User: The target is SpoVG, a putative bacterial septation protein: MKITDVKVFLRESNQLKAFVNIVIDDAFIIRNIKVIEGENGLFIAMPSRRLSSGEYRDIAHPINTETRNYIEQTIIEKYKEVLKEALDAAESSEEAKHSYDEEE

The starting nanobody is: QVQLQESGGGLVQAGGSLRLSCAASGHTVSTSNNGWFRQAPGKEREFVGAIHGSTDVTSYADSVKDRFTISRDNAKNTVYLEMNNLKPEDTAVYYCAARLEPLLLVRRASAYDYWGQGTQVTVSS

Backbone model:
């Protein structure tokens, strides 16, 4: 299987860094994958639902190590690309000054 | 209390290299935005580069791109600026800065809450 598209939606939060959608083989989409800051760096969380027990269970997930590593590496690489573009874009605009000044 | 201390400044010949250090205390460099700025005599403080939060994604001013590199050593809680192929126009006082929240705005001085005292870099021709 091959990831054929990755869309990243950045978040400015301490733990939740992005929501991500991936398209597999130009044919199947998985939505609401998360990029999360953990103690040992970034990782992904697959979409999940809360059970009546209060536990969370993934509704879509890889079932082998090779696929898990492929999905995670592909997403984290794309996330860093999108982040780089966002960091550089803020450098090119005096208008970005106004929105951050209001956060003070 | 957050404190930042620059070191490693000095006199270097054009084309030379220098590595600045920014030792941090009172916060963790691995999860904050860390920036480098410089100010030449008679000029406004200008952005040099930054490293974003835990992602290690960097952004650089065009004037230093491909010559300067920001890194950090989380074990020493220290941020570095490696400066290569130095030019006389790189002569300035260099400041490190920190913002604990890893926001997207990294290129403006107003985006940073904590500042070091500065270290002088002088590049002779």

Where do they meet?

Model: Numbering each chain sequentially, the nanobody's CDR2 lies against a target helix bearing Y79, K80, L83, K84, L87 and D88, and also reaches target E37 on a strand. CDR3 spans target L10 and E12, the same helix, and A90 and E91 just beyond it. All structures and outcomes here are computed predictions about the interface, not measurements.

User: What does the mutation S54N in CDR2 do?

Model: Predicted binding stays about the same. Asparagine keeps serine's hydrogen bond to target E37 and adds some contact with that residue, to no clear benefit. The starting design remains the current lead.

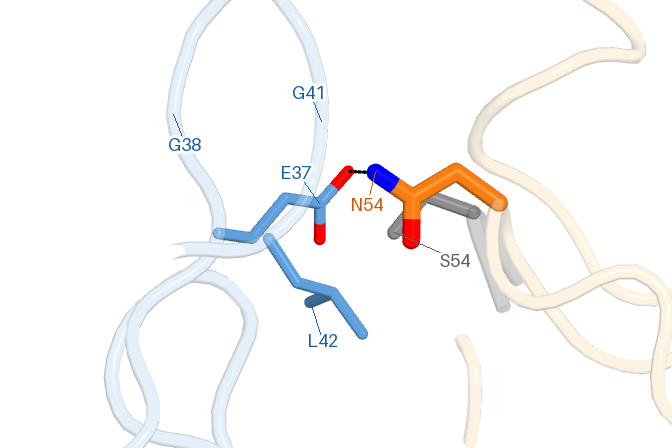
S54N near target E37 and L42, with the old side chain gray, the new one orange and target residues blue. In every panel, a dashed line is a polar contact in that particular model; the text follows the consensus of the predictions, so the two can differ.

User: And H52Y, in the same loop?

Model: This candidate is predicted to bind more tightly and becomes the current lead. Both rings rest against target L83 and L87, but the larger tyrosine probably covers these hydrophobic side chains better. Binder S54 also settles against target E37.

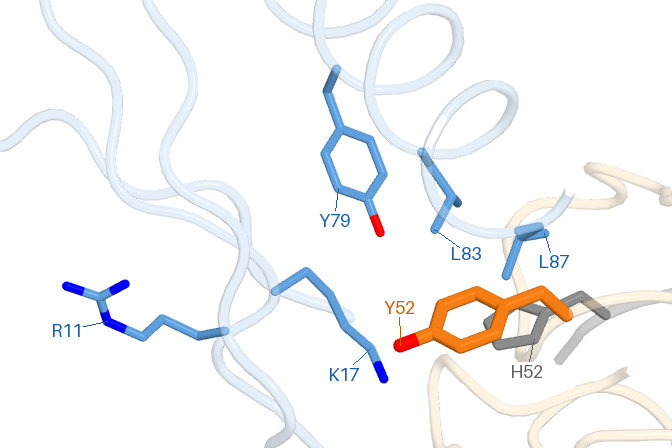
H52Y with target K17, Y79, L83 and L87.

User: What about L103S in CDR3?

Model: The model sees little difference, so the mutation is not kept. Either side chain only grazes target E12. Binder R107 gains contact with target D88, while binder L104 loses its backbone hydrogen bond to target E12.

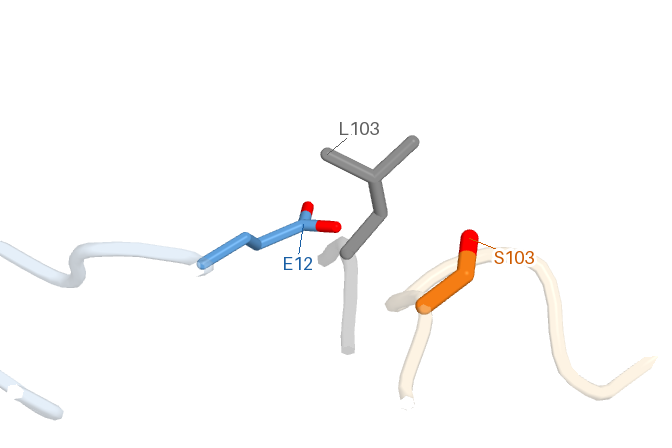
L103S beside target E12.

User: How does L104D fare next door?

Model: It is less likely to bind, by the model, and is dropped. Leucine lies against target E12 and hydrogen-bonds to it through the backbone. Aspartate loses both interactions and only brushes target L87. A short, negative side chain plausibly fits poorly beside a glutamate.

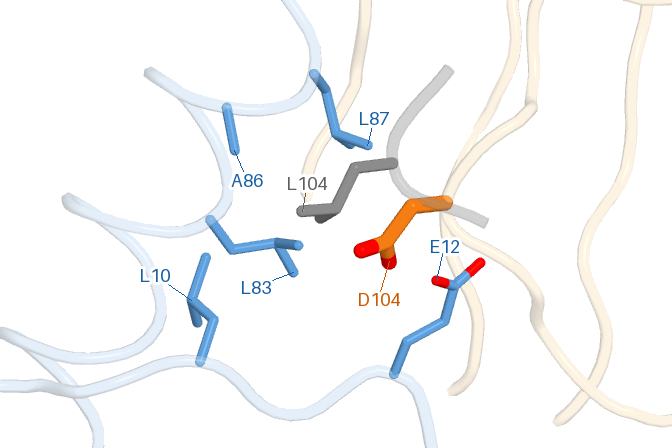
L104D with target L10, E12 and L87.

User: Back in CDR2, what comes of V57Y?

Model: Predicted binding is far weaker, so valine stays. It nestles among target K80, L83, K84 and L87, whereas with tyrosine the model cannot place the binder reliably. The ring may be too bulky for that spot, though there is no dependable structure to confirm it.

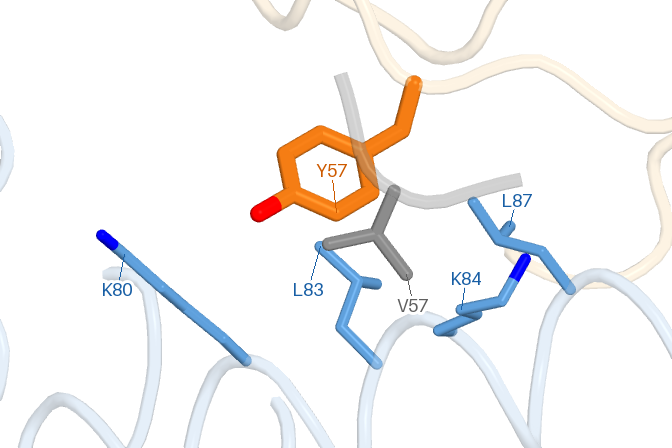
V57Y with target K80, L83, K84 and L87.

User: Does the charge reversal E101R in CDR3 change anything?

Model: Predicted binding hardly moves, and the current lead stands. Glutamate and arginine both just skim target N14, which suggests that charge matters little at this peripheral position.

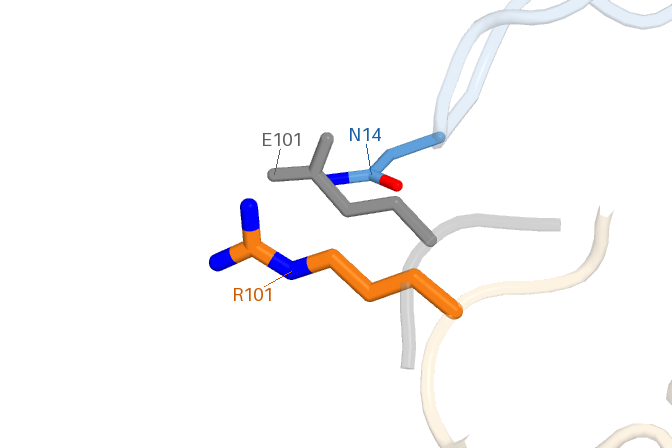
E101R near target N14.

User: What happens with R107T, further along CDR3?

Model: The candidate is predicted to bind more weakly and is set aside. Arginine stretches along target A90 and E91, while the shorter threonine reaches only E91. Binder T55 also loses touch with target Y79. Arginine's length and positive charge probably suit this acidic stretch.

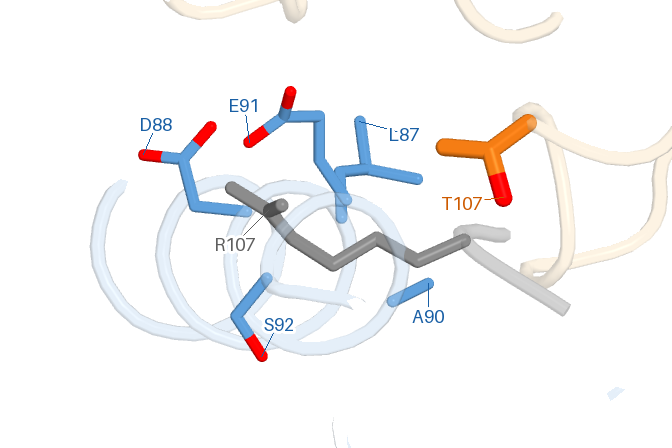
R107T with target D88, A90 and E91.

User: And T55L in CDR2?

Model: By the model, binding becomes less likely, so threonine stays. It touches target L42, Y79 and L83, and leucine keeps the first two but loses L83. Shape seems to matter more here than added hydrophobicity.

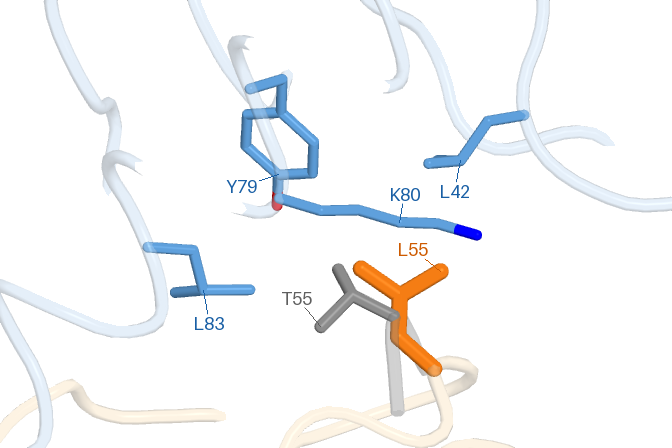
T55L among target L42, Y79, K80 and L83.

User: What does R107Y do?

Model: Weaker binding is predicted, and arginine is retained. Tyrosine still meets target A90 and E91, but the binder shifts, bringing its framework F47 against target E91 and its D62 near that same negative charge. Like threonine, tyrosine lacks the long, flexible, positive side chain this region appears to prefer.

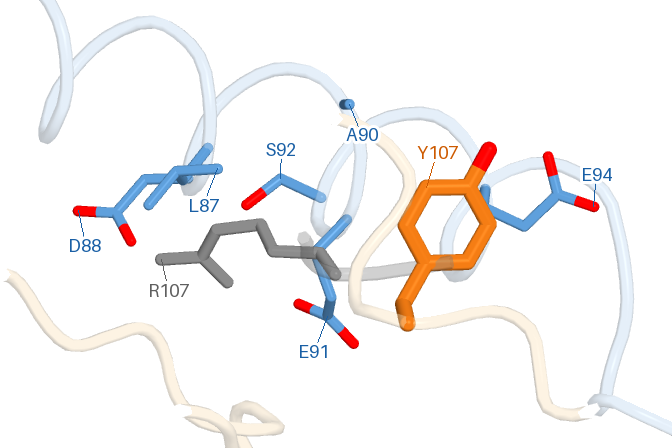
R107Y with target D88, A90, E91 and E94.

User: How about L105Q, also in CDR3?

Model: This one is more likely to bind, by the model, and takes over as the current lead, carrying H52Y with it. Leucine rests on target A90, whereas glutamine only brushes target E12 and A90, and binder R107 gains contact with target D88. A polar residue may suit these acidic surroundings, but the contacts alone do not explain the gain.

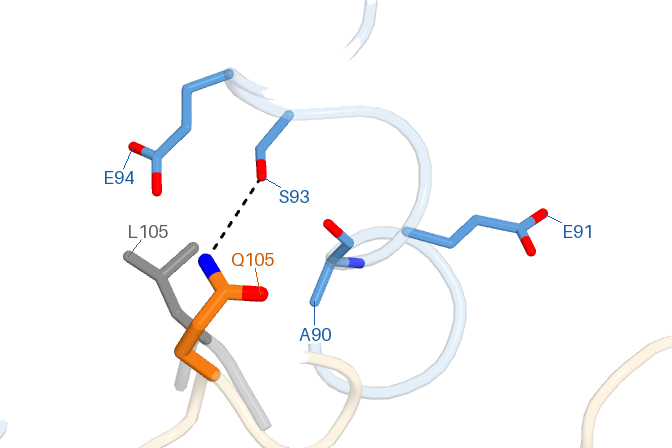
L105Q with target A90, E91, S93 and E94.

User: What is the effect of S59N in CDR2?

Model: The candidate is far less likely to bind, by the model, and is discarded. Like serine, asparagine touches target L87 and hydrogen-bonds to target D88. The losses lie elsewhere: binder V57 leaves target L87, binder T58 loses its backbone hydrogen bond to target K84, and binder L104 leaves target L10. The larger side chain may nudge the binder out of place.

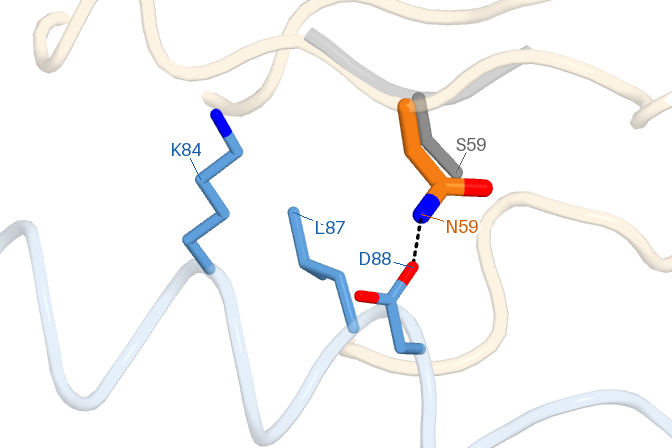
S59N with target K84, L87 and D88.

User: What does L103S do now that Q105 is present?

Model: Again the prediction is essentially level, and leucine stays. Both residues make only glancing contact with target E12. Binder L104 slips off target L10 without an evident cost.

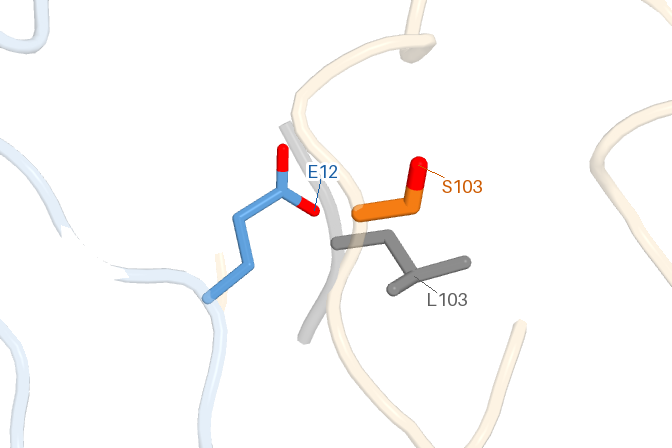
L103S next to target E12.

User: And Y52P in CDR2?

Model: It is predicted to bind far more weakly, so tyrosine is kept. Proline touches target L87 but no longer L83, and binder T55 and V57 lose target L83 and L87, respectively. Binder P102 gains contact with target S13 and N14, without compensating. Removing the aromatic ring probably loosens the hydrophobic cluster, and proline may also strain the loop.

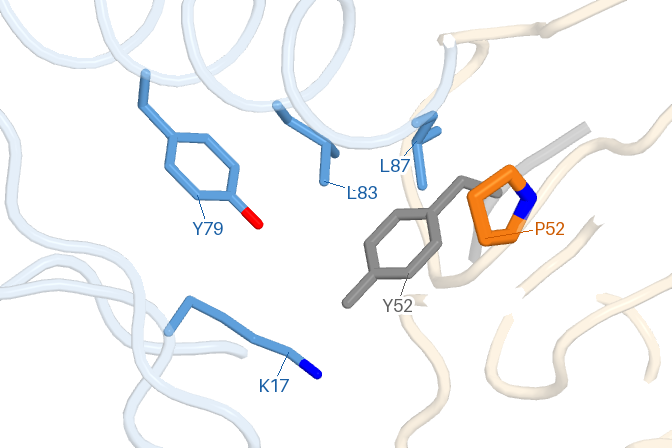
Y52P with target K17, Y79, L83 and L87.

User: What comes of S54G?

Model: Far tighter binding is predicted, making this the current lead, with Y52 and Q105 retained. Glycine gives up the hydrogen bond to target E37 and only grazes target K17, E37 and L42, and binder V57 loses target L87. However, binder G53 gains a backbone hydrogen bond to target K17, binder D56 forms a salt bridge with target K80, and binder P102 meets target N14. Glycine probably lets the loop settle in a way that neither serine nor asparagine allows.

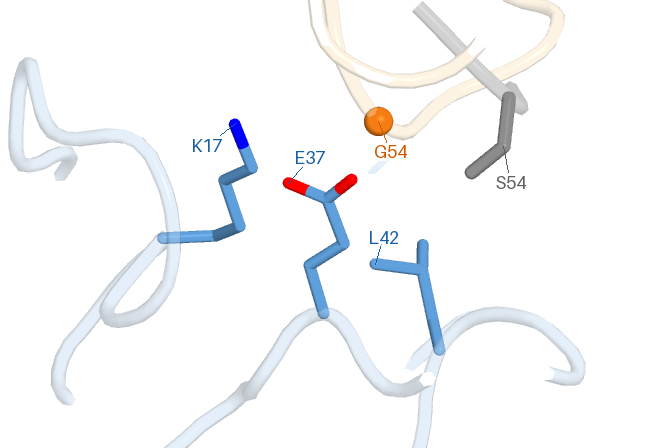
S54G with target K17, E37 and L42.

User: How does P102R in CDR3 compare?

Model: It is less likely to bind, by the model, and is not adopted. Arginine keeps proline's contact with target N14, adding a hydrogen bond to it and a salt bridge to target E37. But it also approaches the positive target K17, and binder R107 loses its hydrogen bond to the target L87 backbone. Repulsion, or the loss of proline's rigidity, may outweigh the new bonds.

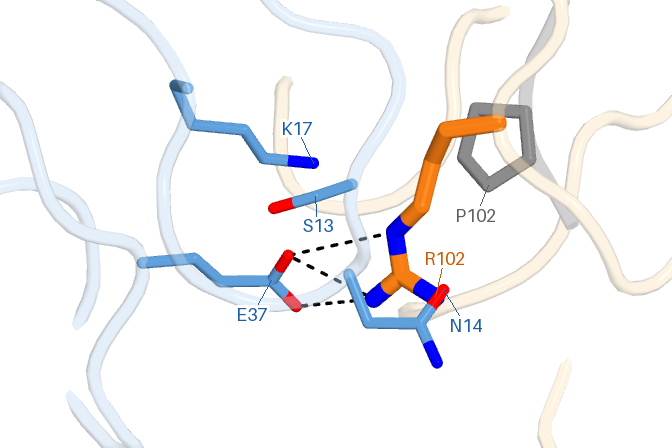
P102R with target S13, N14, K17 and E37.

User: What about Y52N?

Model: Predicted binding weakens sharply, and tyrosine stays. Asparagine still touches target L83 and L87, and binder V57 and L103 gain contact with target L87 and E12, respectively. Yet binder D56 loses its salt bridge to target K80, and binder R107 its hydrogen bond to target L87. Together with histidine and proline, this suggests that a large aromatic ring best covers the leucines.

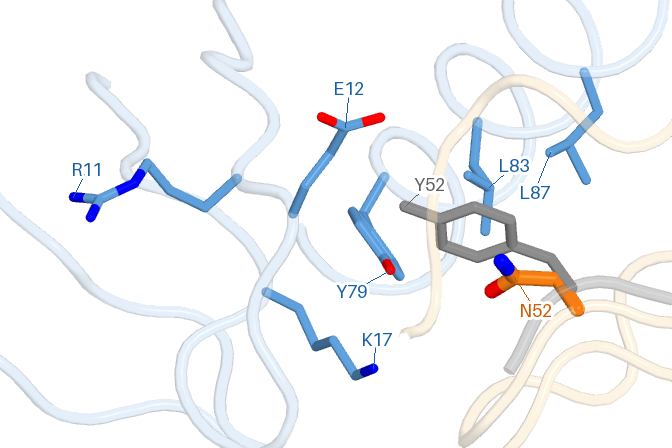
Y52N with target K17, Y79, L83 and L87.

User: And L104R in CDR3?

Model: The model predicts weaker binding, so the current lead is unchanged. Arginine preserves leucine's contacts with target L10 and E12, including the backbone hydrogen bond, and adds a salt bridge to E12 and contact with target A86. Binder Q105 and R108 gain hydrogen bonds to the target E91 backbone, while binder P102 loses target N14. These contacts do not readily explain the decline, but since aspartate also fares poorly, the spot may favor an uncharged, hydrophobic residue.

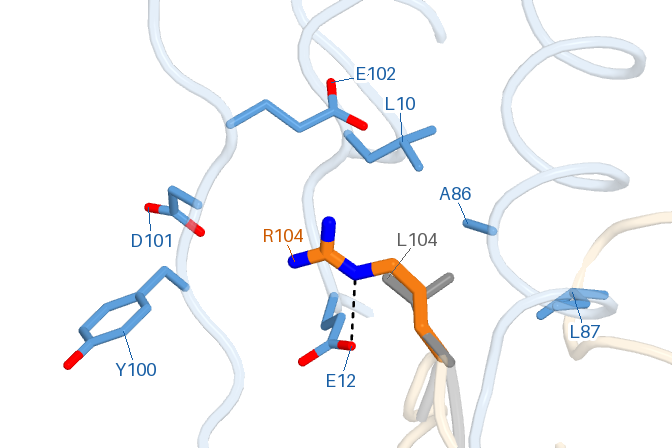
L104R with target L10, E12, A86 and L87.

User: What does T58V in CDR2 do?

Model: It is about as likely to bind as the current lead, by the model, and is not kept. Threonine's backbone hydrogen bond to target K84 gives way to a faint contact, so that bond seems dispensable on its own.

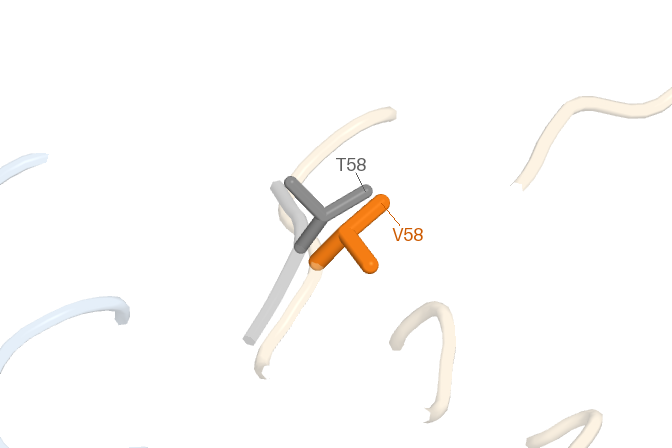
Close-up of T58V, with no target residue near enough to be drawn.

User: Which design comes out best overall?

Model: The one combining H52Y, S54G and L105Q, which is predicted to bind far more tightly than the start, with a confidently modelled interface.

Its sequence is: QVQLQESGGGLVQAGGSLRLSCAASGHTVSTSNNGWFRQAPGKEREFVGAIYGGTDVTSYADSVKDRFTISRDNAKNTVYLEMNNLKPEDTAVYYCAARLEPLLQVRRASAYDYWGQGTQVTVSS

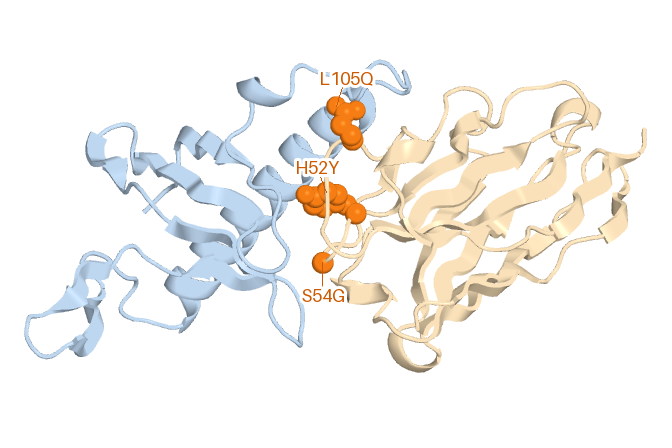
The whole final complex, with the target pale blue, the binder pale orange and side chains that differ from the start as orange spheres.

User: So what does this target want from a binder?

Model: The predictions favor a close fit around target L83 and L87. In CDR2, that means aromatic tyrosine at 52, compact T55 and V57 against the helix, and small S59 hydrogen-bonding to target D88. Glycine is preferred at 54, where it accompanies bonds from binder G53 to target K17 and from binder D56 to target K80.

In CDR3, they favor proline at 102 against target N14, leucine at 104 against target L10 and E12, and polar glutamine at 105. Binder V106 rests on target L87, and the long, positive R107 forms a salt bridge with target D88 in the final model. Binder R108 to S110 also hydrogen-bond along target S93 and E94, though no candidate tests those positions. Binder positions 58, 101 and 103 tolerate the substitutions tried.

The predictions argue against losing the ring at binder position 52, enlarging 55, 57 or 59, putting a charge at 102 or 104, and replacing R107. An added hydrogen bond or salt bridge is not enough to make a mutation favorable, because the fit of the surrounding loop appears to matter more.